# Reshaping a nanobody against a plasmodesmata callose-binding protein

The target is a predicted plasmodesmata callose-binding protein from flowering plants (Mesangiospermae).

Target sequence: MHKGLAFCLLLSLSICNLIPPSMARNGVVTMELWCVAKNNAEDAQLQSALDWACGAGGADCSPIQQGGPCYDSTDIQNTASYVFNDYFLKHGMTDESCNFDNTAALTSLNPSYNKCKFPSR

Starting nanobody, numbered sequentially along the chain: EVQLVESGGGLVQPGGSLRLSCAASGVTFSSYIMGWFRQAPGKGREFVATHRVRGGTYRTNYADSVKGRFTISRDNAGNSVYLQMNSLRAEDTAVYYCLFQEEVGDGDGGLTDYWGQGTQVTVSS

A model of the two together, with the target as the first chain:
Amino acid sequence: MHKGLAFCLLLSLSICNLIPPSMARNGVVTMELWCVAKNNAEDAQLQSALDWACGAGGADCSPIQQGGPCYDSTDIQNTASYVFNDYFLKHGMTDESCNFDNTAALTSLNPSYNKCKFPSR
Amino acid sequence: EVQLVESGGGLVQPGGSLRLSCAASGVTFSSYIMGWFRQAPGKGREFVATHRVRGGTYRTNYADSVKGRFTISRDNAGNSVYLQMNSLRAEDTAVYYCLFQEEVGDGDGGLTDYWGQGTQVTVSS
């Protein structure tokens, strides 16, 4: 994220550093960030990481259980992503909190699906 | 390496339709997601839609504001992604950006975002 210059709209001549926060004055765009399961992670790896996150990891997994808004018996990538993101948000949003044995990565693409809305910061 | 070329924008009346295209080159097949974001003047860049293939299953996600009106798809070769926009409204006026997200490294790296330069969609009487 580039946040260098206070005002790029009128004074942009060549390279414009990204701007301090303020929508009306500086046009700074805040990118939402999620921690999600990698597209190429194997299902068994995702299941193992999901089990850890729900158990010893302490993530809130009730939304992905049957009856919850994030339940999806056909796509472990969706359910693992929800749980990984819950953990990530609760553990400081660090690179380390989005690792899950190399099955997770940070994304700016909204991973919400059906009735399952992913929170972000 | 990865290059994204967007097309299909233009001026359209409310209730009309447009189809955006994004042609990608330099793509790897190991782990990528394609999608669309948009940015109206004075606003942040907003998620619109994503398309991915995993384990033979197509998966799409849409922003609530476009569900039922927009459809994302891609060709069989995976080199192009499309956004069919129906029932367009004035609120859909924005620059639309194609995104390709690629995993760097074999399971160790993060994701790299590649953005197109954008195509203008204007919905106006």
């Amino acid at each position: 994220m580039h946040k260098g210059l206070a005002f790029c709209l009128l004074l942009s001549l060549s390279i414009c550093n990204l701007i301090p926060p303020s929508m009306a004055r500086n046009g700074v765009v805040t990118m939402e960030l999620w921690c999600v399961a990698k597209n190429n992670a194997e299902d068994a790896q995702l299941q193992s990481a999901l089990d850890w996150a729900c158990g010893a990891g302490g993530a809130d997994c009730s939304p992905i259980q049957q009856g919850g808004p994030c339940y999806d018996s056909t796509d472990i990538q969706n359910t693992a992503s929800y749980v990984f993101n819950d953990y990530f948000l609760k553990h400081g949003m660090t690179d380390e909190s989005c690792n899950f044995d190399n099955t997770a990565a940070l994304t700016s693409l909204n991973p919400s699906y059906n009735k399952c809305k992913f929170p972000s910061r | 390496e990865v290059q994204l070329v967007e097309s299909g924008g233009g001026l359209v009346q409310p209730g009309g339709s447009l189809r955006l295209s994004c042609a990608a080159s330099g793509v790897t097949f190991s782990s990528y997601i394609m999608g669309w974001f948009r940015q109206a003047p004075g606003k942040g860049r907003e998620f619109v839609a994503t398309h991915r293939v995993r384990g033979g299953t197509y998966r799409t996600n849409y922003a609530d504001s476009v569900k039922g009106r927009f459809t994302i798809s891609r060709d069989n070769a995976g080199n192009s992604v499309y956004l069919q926009m129906n029932s367009l409204r004035a609120e859909d006026t924005a620059v639309y950006y194609c995104l390709f997200q690629e995993e760097v490294g074999d399971g160790d790296g993060g994701l790299t975002d590649y953005w197109g330069q954008g195509t203008q969609v204007t919905v106006s009487s």

All structures and effects described here come from computation, not from experiment.

## 1. Ile33→Val and Asp113→Leu

The binder's Ile33, in CDR1, rests against target Leu109, while Asp113, in CDR3, hydrogen-bonds to target Ser108. What happens with Ile33→Val and Asp113→Leu together?

The mutant is less likely to bind, by the model, and the starting design remains the incumbent. No reliable pose emerges, so the shorter side chain and the missing carboxylate are both suspects.

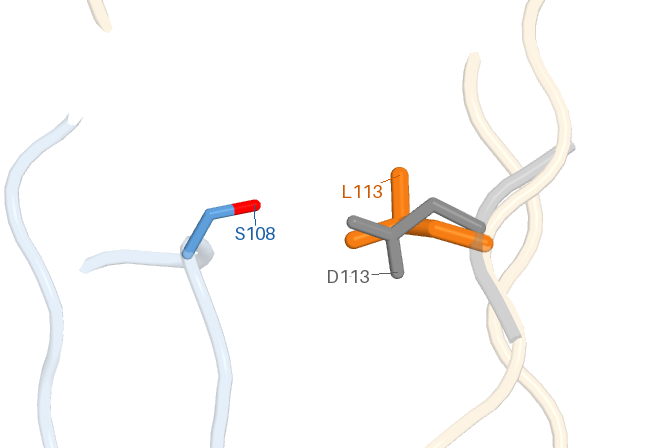
Asp113→Leu near target Ser108, overlaid on the earlier pose, with the old side chain gray, the new one orange and the target blue. Here and below, any dashes link polar atoms that lie close in one sampled model; some don't hold up in repeat predictions, and the text doesn't count them.

## 2. Glu103→Asp

Glu103 in CDR3 lies against target Lys38. Does Glu103→Asp, the same charge on a shorter arm, matter?

Predicted binding is essentially unchanged, and the incumbent stays. The pose shifts and Asp103 meets target Asn40. Binder Ser31 and Ile33 now touch target Asn39, perhaps offsetting its lost hydrogen bond with the binder's Val53 backbone.

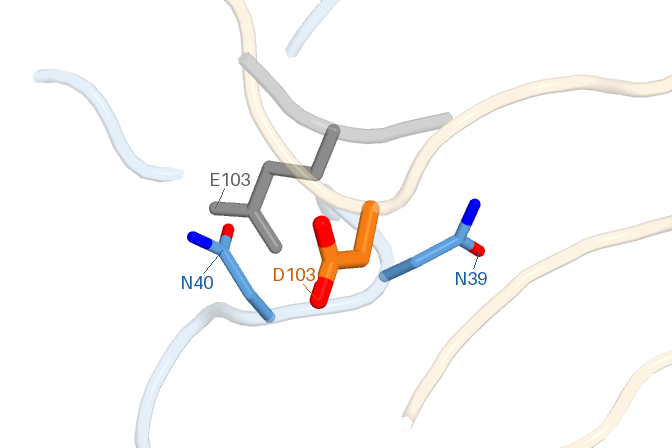
Glu103→Asp beside target Asn39 and Asn40, with the old binder overlaid on the new pose.

## 3. Gln101→Glu

Gln101 in CDR3 hydrogen-bonds to target Thr107 and leans on Leu109. What comes of Gln101→Glu, which adds charge while keeping the shape?

This replacement is predicted to stabilize the complex, and the mutant becomes the incumbent. Glu101 keeps the same partners, so the benefit may be indirect: binder Phe37 now reaches target Met31, and binder Asn61 hydrogen-bonds to the backbone of target Asn110.

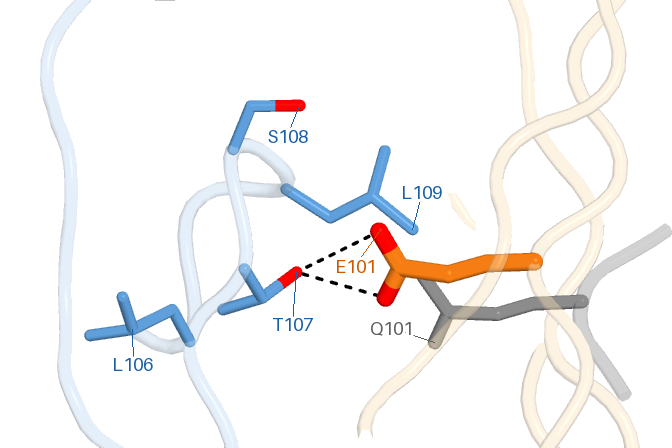
Gln101→Glu alongside target Thr107, Ser108 and Leu109.

## 4. Leu111→Tyr

Leu111 in CDR3 sits against target Ala105. How does this strand receive the larger ring of Leu111→Tyr?

Weaker binding is predicted. Tyr111 touches target Ala105 and Thr107 and hydrogen-bonds to the Asn39 backbone, but the binder moves, and its Arg52 lets go of target Asp75 and Gln77. Accommodating the ring probably costs more than it earns.

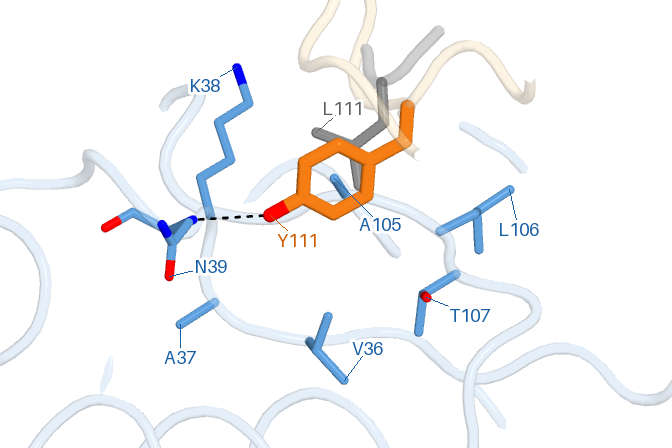
Leu111→Tyr among target Asn39, Ala105 and Thr107.

## 5. Gly107→Met

Gly107 in CDR3 only grazes target Lys38 and Asn102. Can Gly107→Met find something to hold?

The replacement is predicted to destabilize the complex. Methionine finds no lasting partner, and the binder's Gly109 backbone loses its hydrogen bond to target Lys38. The loop may depend on glycine's flexibility here.

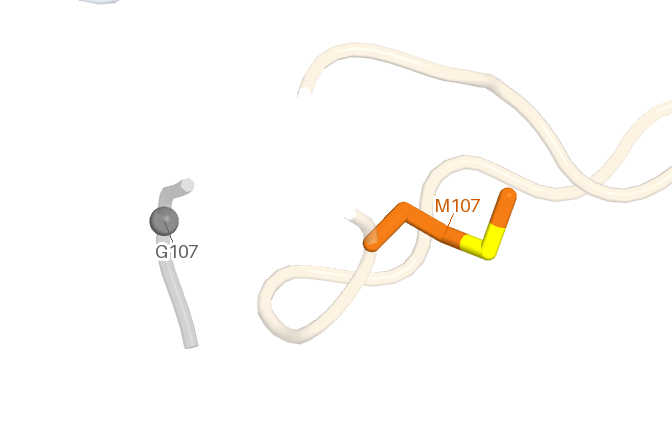
Gly107→Met with the old binder overlaid on the new pose and no target residue near enough to draw.

## 6. Glu103→Phe

In the incumbent, Glu103 touches target Lys38 and hydrogen-bonds to the Asn40 side chain and the backbones of Asn39 and Asn40. What does Glu103→Phe do in this polar loop?

By the model, binding becomes less likely. The mutant cannot be placed with confidence, plausibly because a phenyl ring supplies none of those hydrogen bonds.

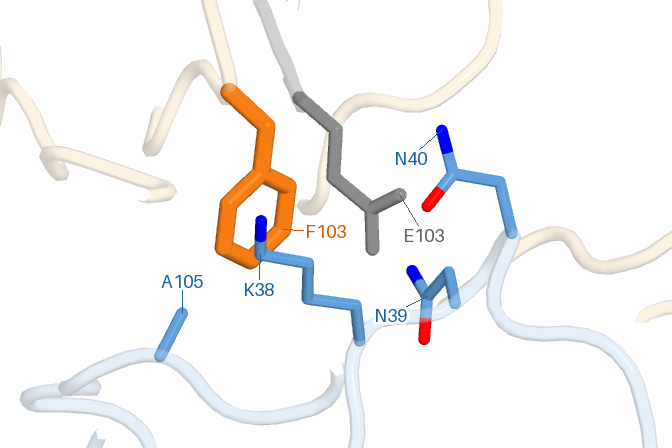
Glu103→Phe near target Lys38, Asn39 and Asn40.

## 7. Asp113→Tyr

The binder's Asp113 now only brushes target Ser108. Would Asp113→Tyr put its longer reach to use?

This mutant is predicted to bind more weakly. Tyr113 does hydrogen-bond to the backbone of target Ser108, in a shifted pose, and the contacts alone do not explain the decline.

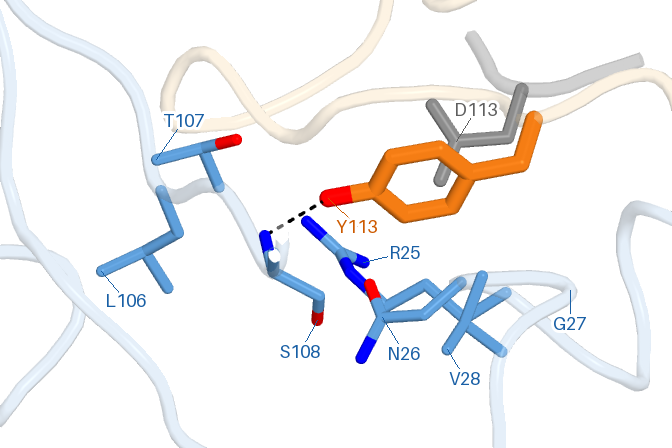
Asp113→Tyr near target Gly27, Thr107 and Ser108.

## 8. Arg52→His and Gly109→Glu

Arg52 in CDR2 forms a salt bridge with target Asp75, hydrogen-bonds to Gln77 and Asn78, and touches Asn39. The backbone of Gly109 in CDR3 bonds to target Lys38. How do Arg52→His and Gly109→Glu fare together?

The model makes binding far less likely and offers no trustworthy pose. Short, mostly neutral histidine may fail to sustain arginine's network, or glutamate may strain the loop; the two effects cannot be separated.

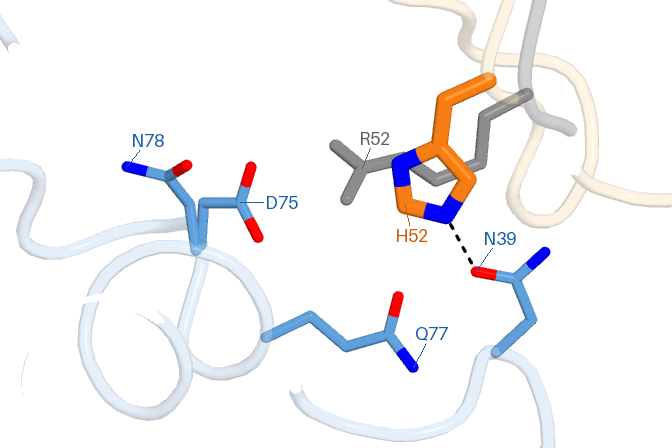
Arg52→His facing target Asn39, Asp75, Gln77 and Asn78.

## 9. Arg54→Pro

Arg54 in CDR2 pairs with target Asp43 and Asp75, hydrogen-bonds to the backbones of Asn39 and Ala41, and lies along Gln77. What if Arg54→Pro stiffens this loop?

The mutant is much less likely to bind, by the model, and has no dependable placement. Proline lacks arginine's charge and hydrogen-bond donors and restricts the backbone, so an anchor is probably lost.

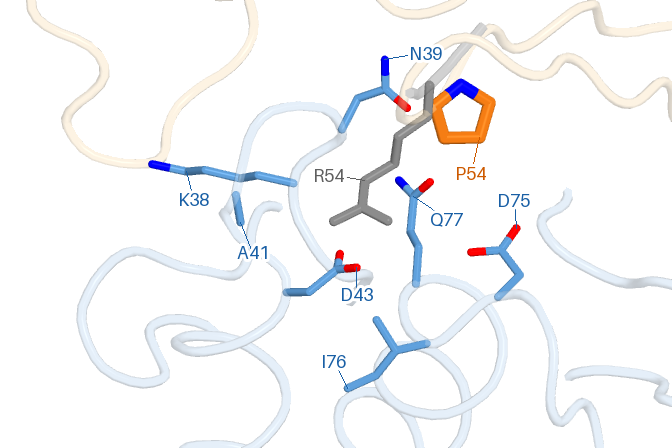
Arg54→Pro, overlaid on the earlier pose, near target Asn39, Ala41, Asp43 and Asp75.

## 10. Glu101→Ile

The binder's Glu101 hydrogen-bonds to target Thr107 and touches Leu109. Does the hydrophobic replacement Glu101→Ile suit that mixed setting?

It is predicted to destabilize the complex. Ile101 retains the contact with target Leu109 but cannot form the hydrogen bond. Glutamine and glutamate both form it, which suggests that a polar tip matters.

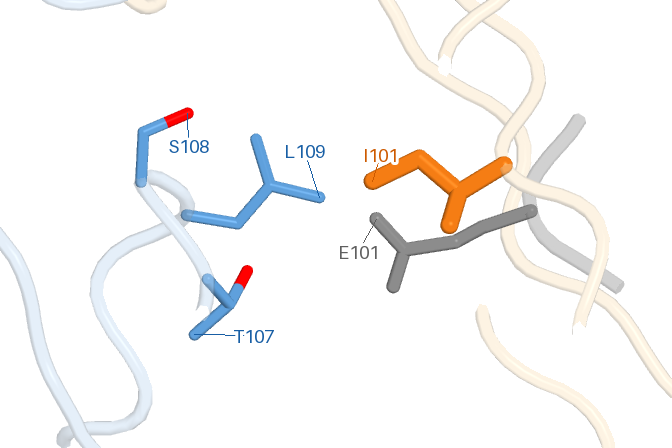
Glu101→Ile beside target Thr107, Ser108 and Leu109.

## 11. Gly55→Arg

Gly55 in CDR2 has no persistent contact with the target. What follows when Gly55→Arg puts another positive charge beside the binder's Arg54?

Tighter binding is predicted, and this mutant takes over as incumbent. Arg55 forms a salt bridge with target Asp43, a likely source of the gain, while binder Thr50 and Asn61 add hydrogen bonds to target Asn110. These apparently outweigh the salt bridges to target Asp75 that binder Arg52 and Arg59 give up.

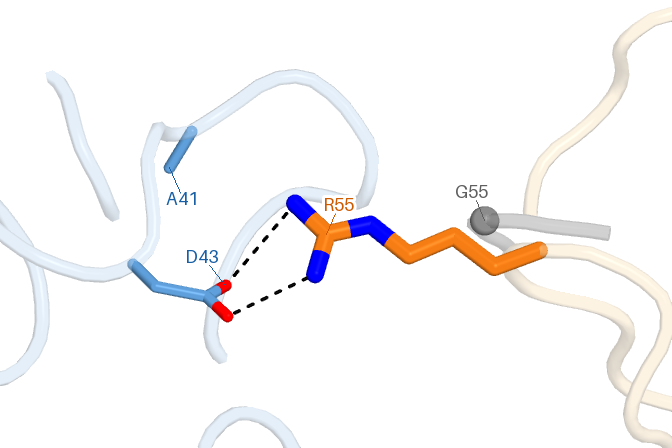
Gly55→Arg near target Ala41 and Asp43.

## 12. Ile33→Leu and Arg59→Lys

Binder Ile33 touches target Leu109, and Arg59 in CDR2 now pairs with target Asp72. What should we expect from two conservative replacements, Ile33→Leu and Arg59→Lys?

Together they are predicted to destabilize the complex severely. Leu33 still meets target Leu109, and Lys59 pairs with both target Asp72 and Asp75. Yet the pose shifts and the newly gained hydrogen bonds to target Asn110 vanish. That loss may be responsible, though neither replacement can be singled out.

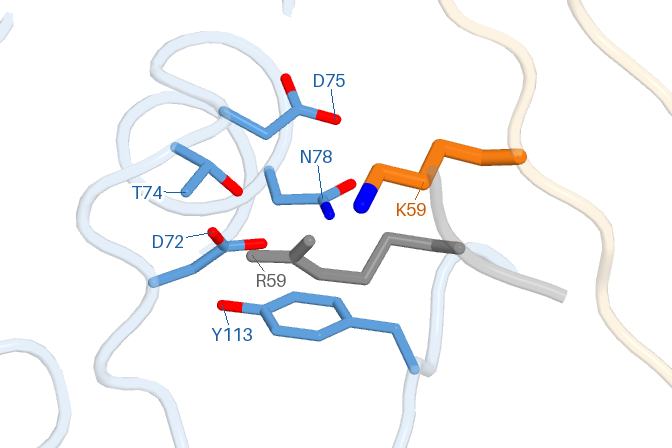
Arg59→Lys among target Asp72, Thr74 and Asp75.

## 13. Gly35→Thr

Gly35 in CDR1 makes only glancing contact with target Leu109. Is there a gap for Gly35→Thr to fill?

Binding is far less likely, by the model, and no convincing pose is found. A branched side chain may crowd the space that target Leu109 occupies, or disturb the nanobody's own packing.

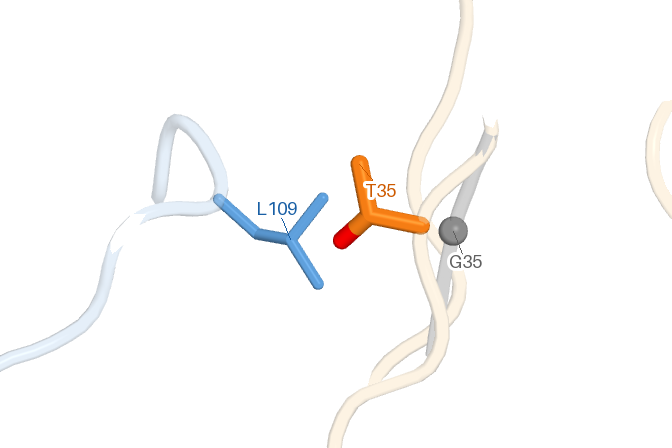
Gly35→Thr beside target Leu109, overlaid on the earlier pose.

## 14. Glu103→Trp

Binder Glu103 lies along target Lys38, Asn39 and Asn40, hydrogen-bonding to the latter two. How does Glu103→Trp compare?

The mutant is predicted to bind more weakly. Trp103 settles against target Val36, Asn39 and Thr107, but glutamate's hydrogen bonds are gone, and the shifted binder loses others to target Asn110. The new packing seems insufficient to repay them.

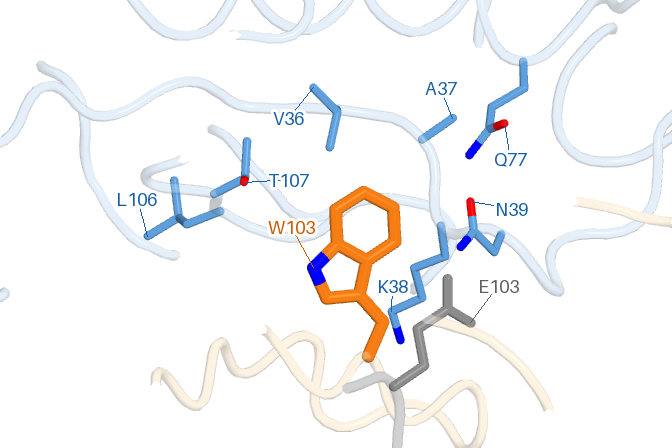
Glu103→Trp among target Val36, Asn39 and Thr107.

## 15. Arg59→Ile

Binder Arg59 holds its salt bridge to target Asp72. What does the branched hydrocarbon of Arg59→Ile bring?

Much weaker binding is predicted. Ile59 scarcely reaches target Asp75, and the pose changes. A nonpolar group is probably a poor match for this acidic loop.

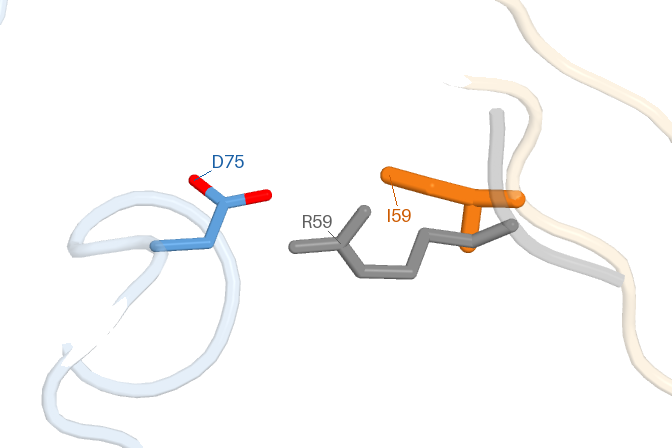
Arg59→Ile near target Asp75, with the old binder overlaid on the new pose.

## 16. Arg59→Ser

Could a small polar group, through Arg59→Ser, stand in for that same salt bridge to target Asp72?

The replacement is predicted to destabilize the complex. Ser59 keeps no steady partner, and the binder shifts, losing hydrogen bonds to target Asn110. Serine costs less than isoleucine, perhaps because it is more comfortable in water, but both lack arginine's reach and charge.

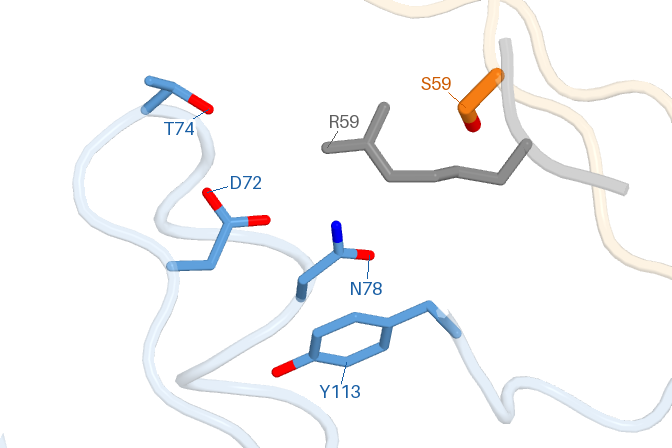
Arg59→Ser near target Asp72, Thr74 and Asn78.

## 17. Glu103→Trp and Asp108→Pro

Binder Glu103 engages the target loop from Lys38 to Asn40, whereas Asp108 in CDR3 has no regular partner. What happens when Glu103→Trp is combined with Asp108→Pro?

This mutant is predicted to bind far more tightly and becomes the incumbent. Trp103 rests on target Val36 and Thr107 and makes a backbone-to-backbone hydrogen bond with Asn39. Binder Val104 gains contact with target Asn40, and binder Glu101 adds a hydrogen bond to target Ser108. Pro108 merely skims target Lys38, Asn99 and Asn102.

Tryptophan alone loses against the same incumbent, so proline makes the difference in this pairing, perhaps by shaping CDR3 to accommodate the ring. Proline on its own is untested.

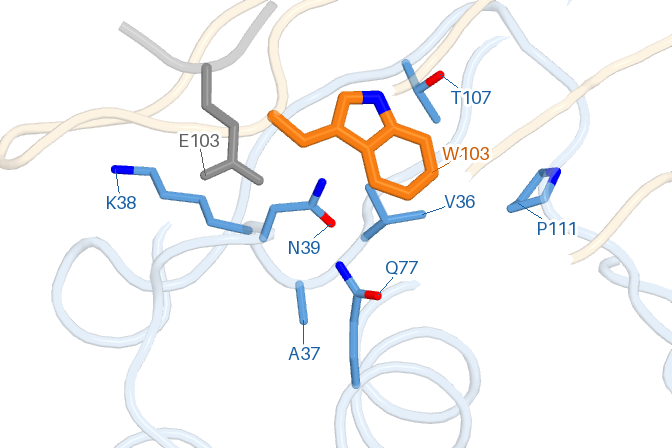
Glu103→Trp near target Val36, Asn39 and Thr107, with the old binder overlaid on the new pose.

## What the predictions favor

The best design overall carries Gly55→Arg, Gln101→Glu, Glu103→Trp and Asp108→Pro. It is predicted to bind far more tightly than the start, with a confidently modelled interface.

Final sequence: EVQLVESGGGLVQPGGSLRLSCAASGVTFSSYIMGWFRQAPGKGREFVATHRVRRGTYRTNYADSVKGRFTISRDNAGNSVYLQMNSLRAEDTAVYYCLFEEWVGDGPGGLTDYWGQGTQVTVSS

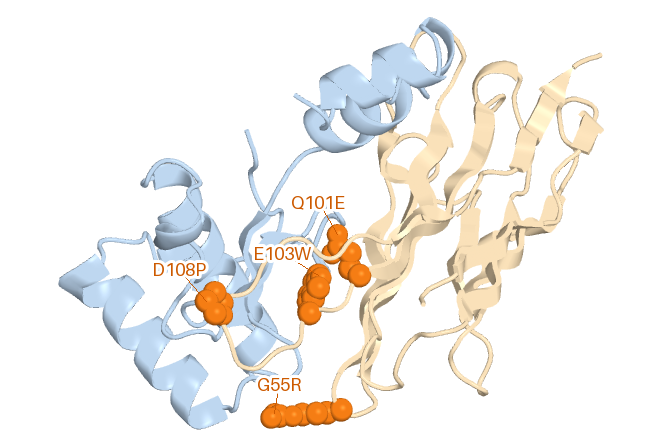
The final complex, with the target pale blue, the binder pale orange and the replaced side chains as orange spheres.

The predictions favor long, positive side chains in CDR2: binder Arg54, Arg55 and Arg59 together engage target Asp43, Asp72 and Asp75, while binder Arg52 hydrogen-bonds to target Asn78. They also favor a hydrophobic seat for target Leu109, built from binder Ile33, Phe37 and Leu99, with glycine left at position 35.

In CDR3, the preferred residues are glutamate at 101, hydrogen-bonding to target Thr107 and Ser108, and tryptophan at 103 when proline accompanies it at 108. Glycine at binder position 107 and leucine at 111 fare better than the bulkier replacements tried.

The model disfavors stripping the CDR2 arginines of their charge, making position 101 nonpolar, and adding an aromatic ring at 103, 111 or 113 in isolation. It also tends to disfavor new local contacts won by displacing the binder, as when its Thr50 and Asn61 lose their hydrogen bonds to target Asn110.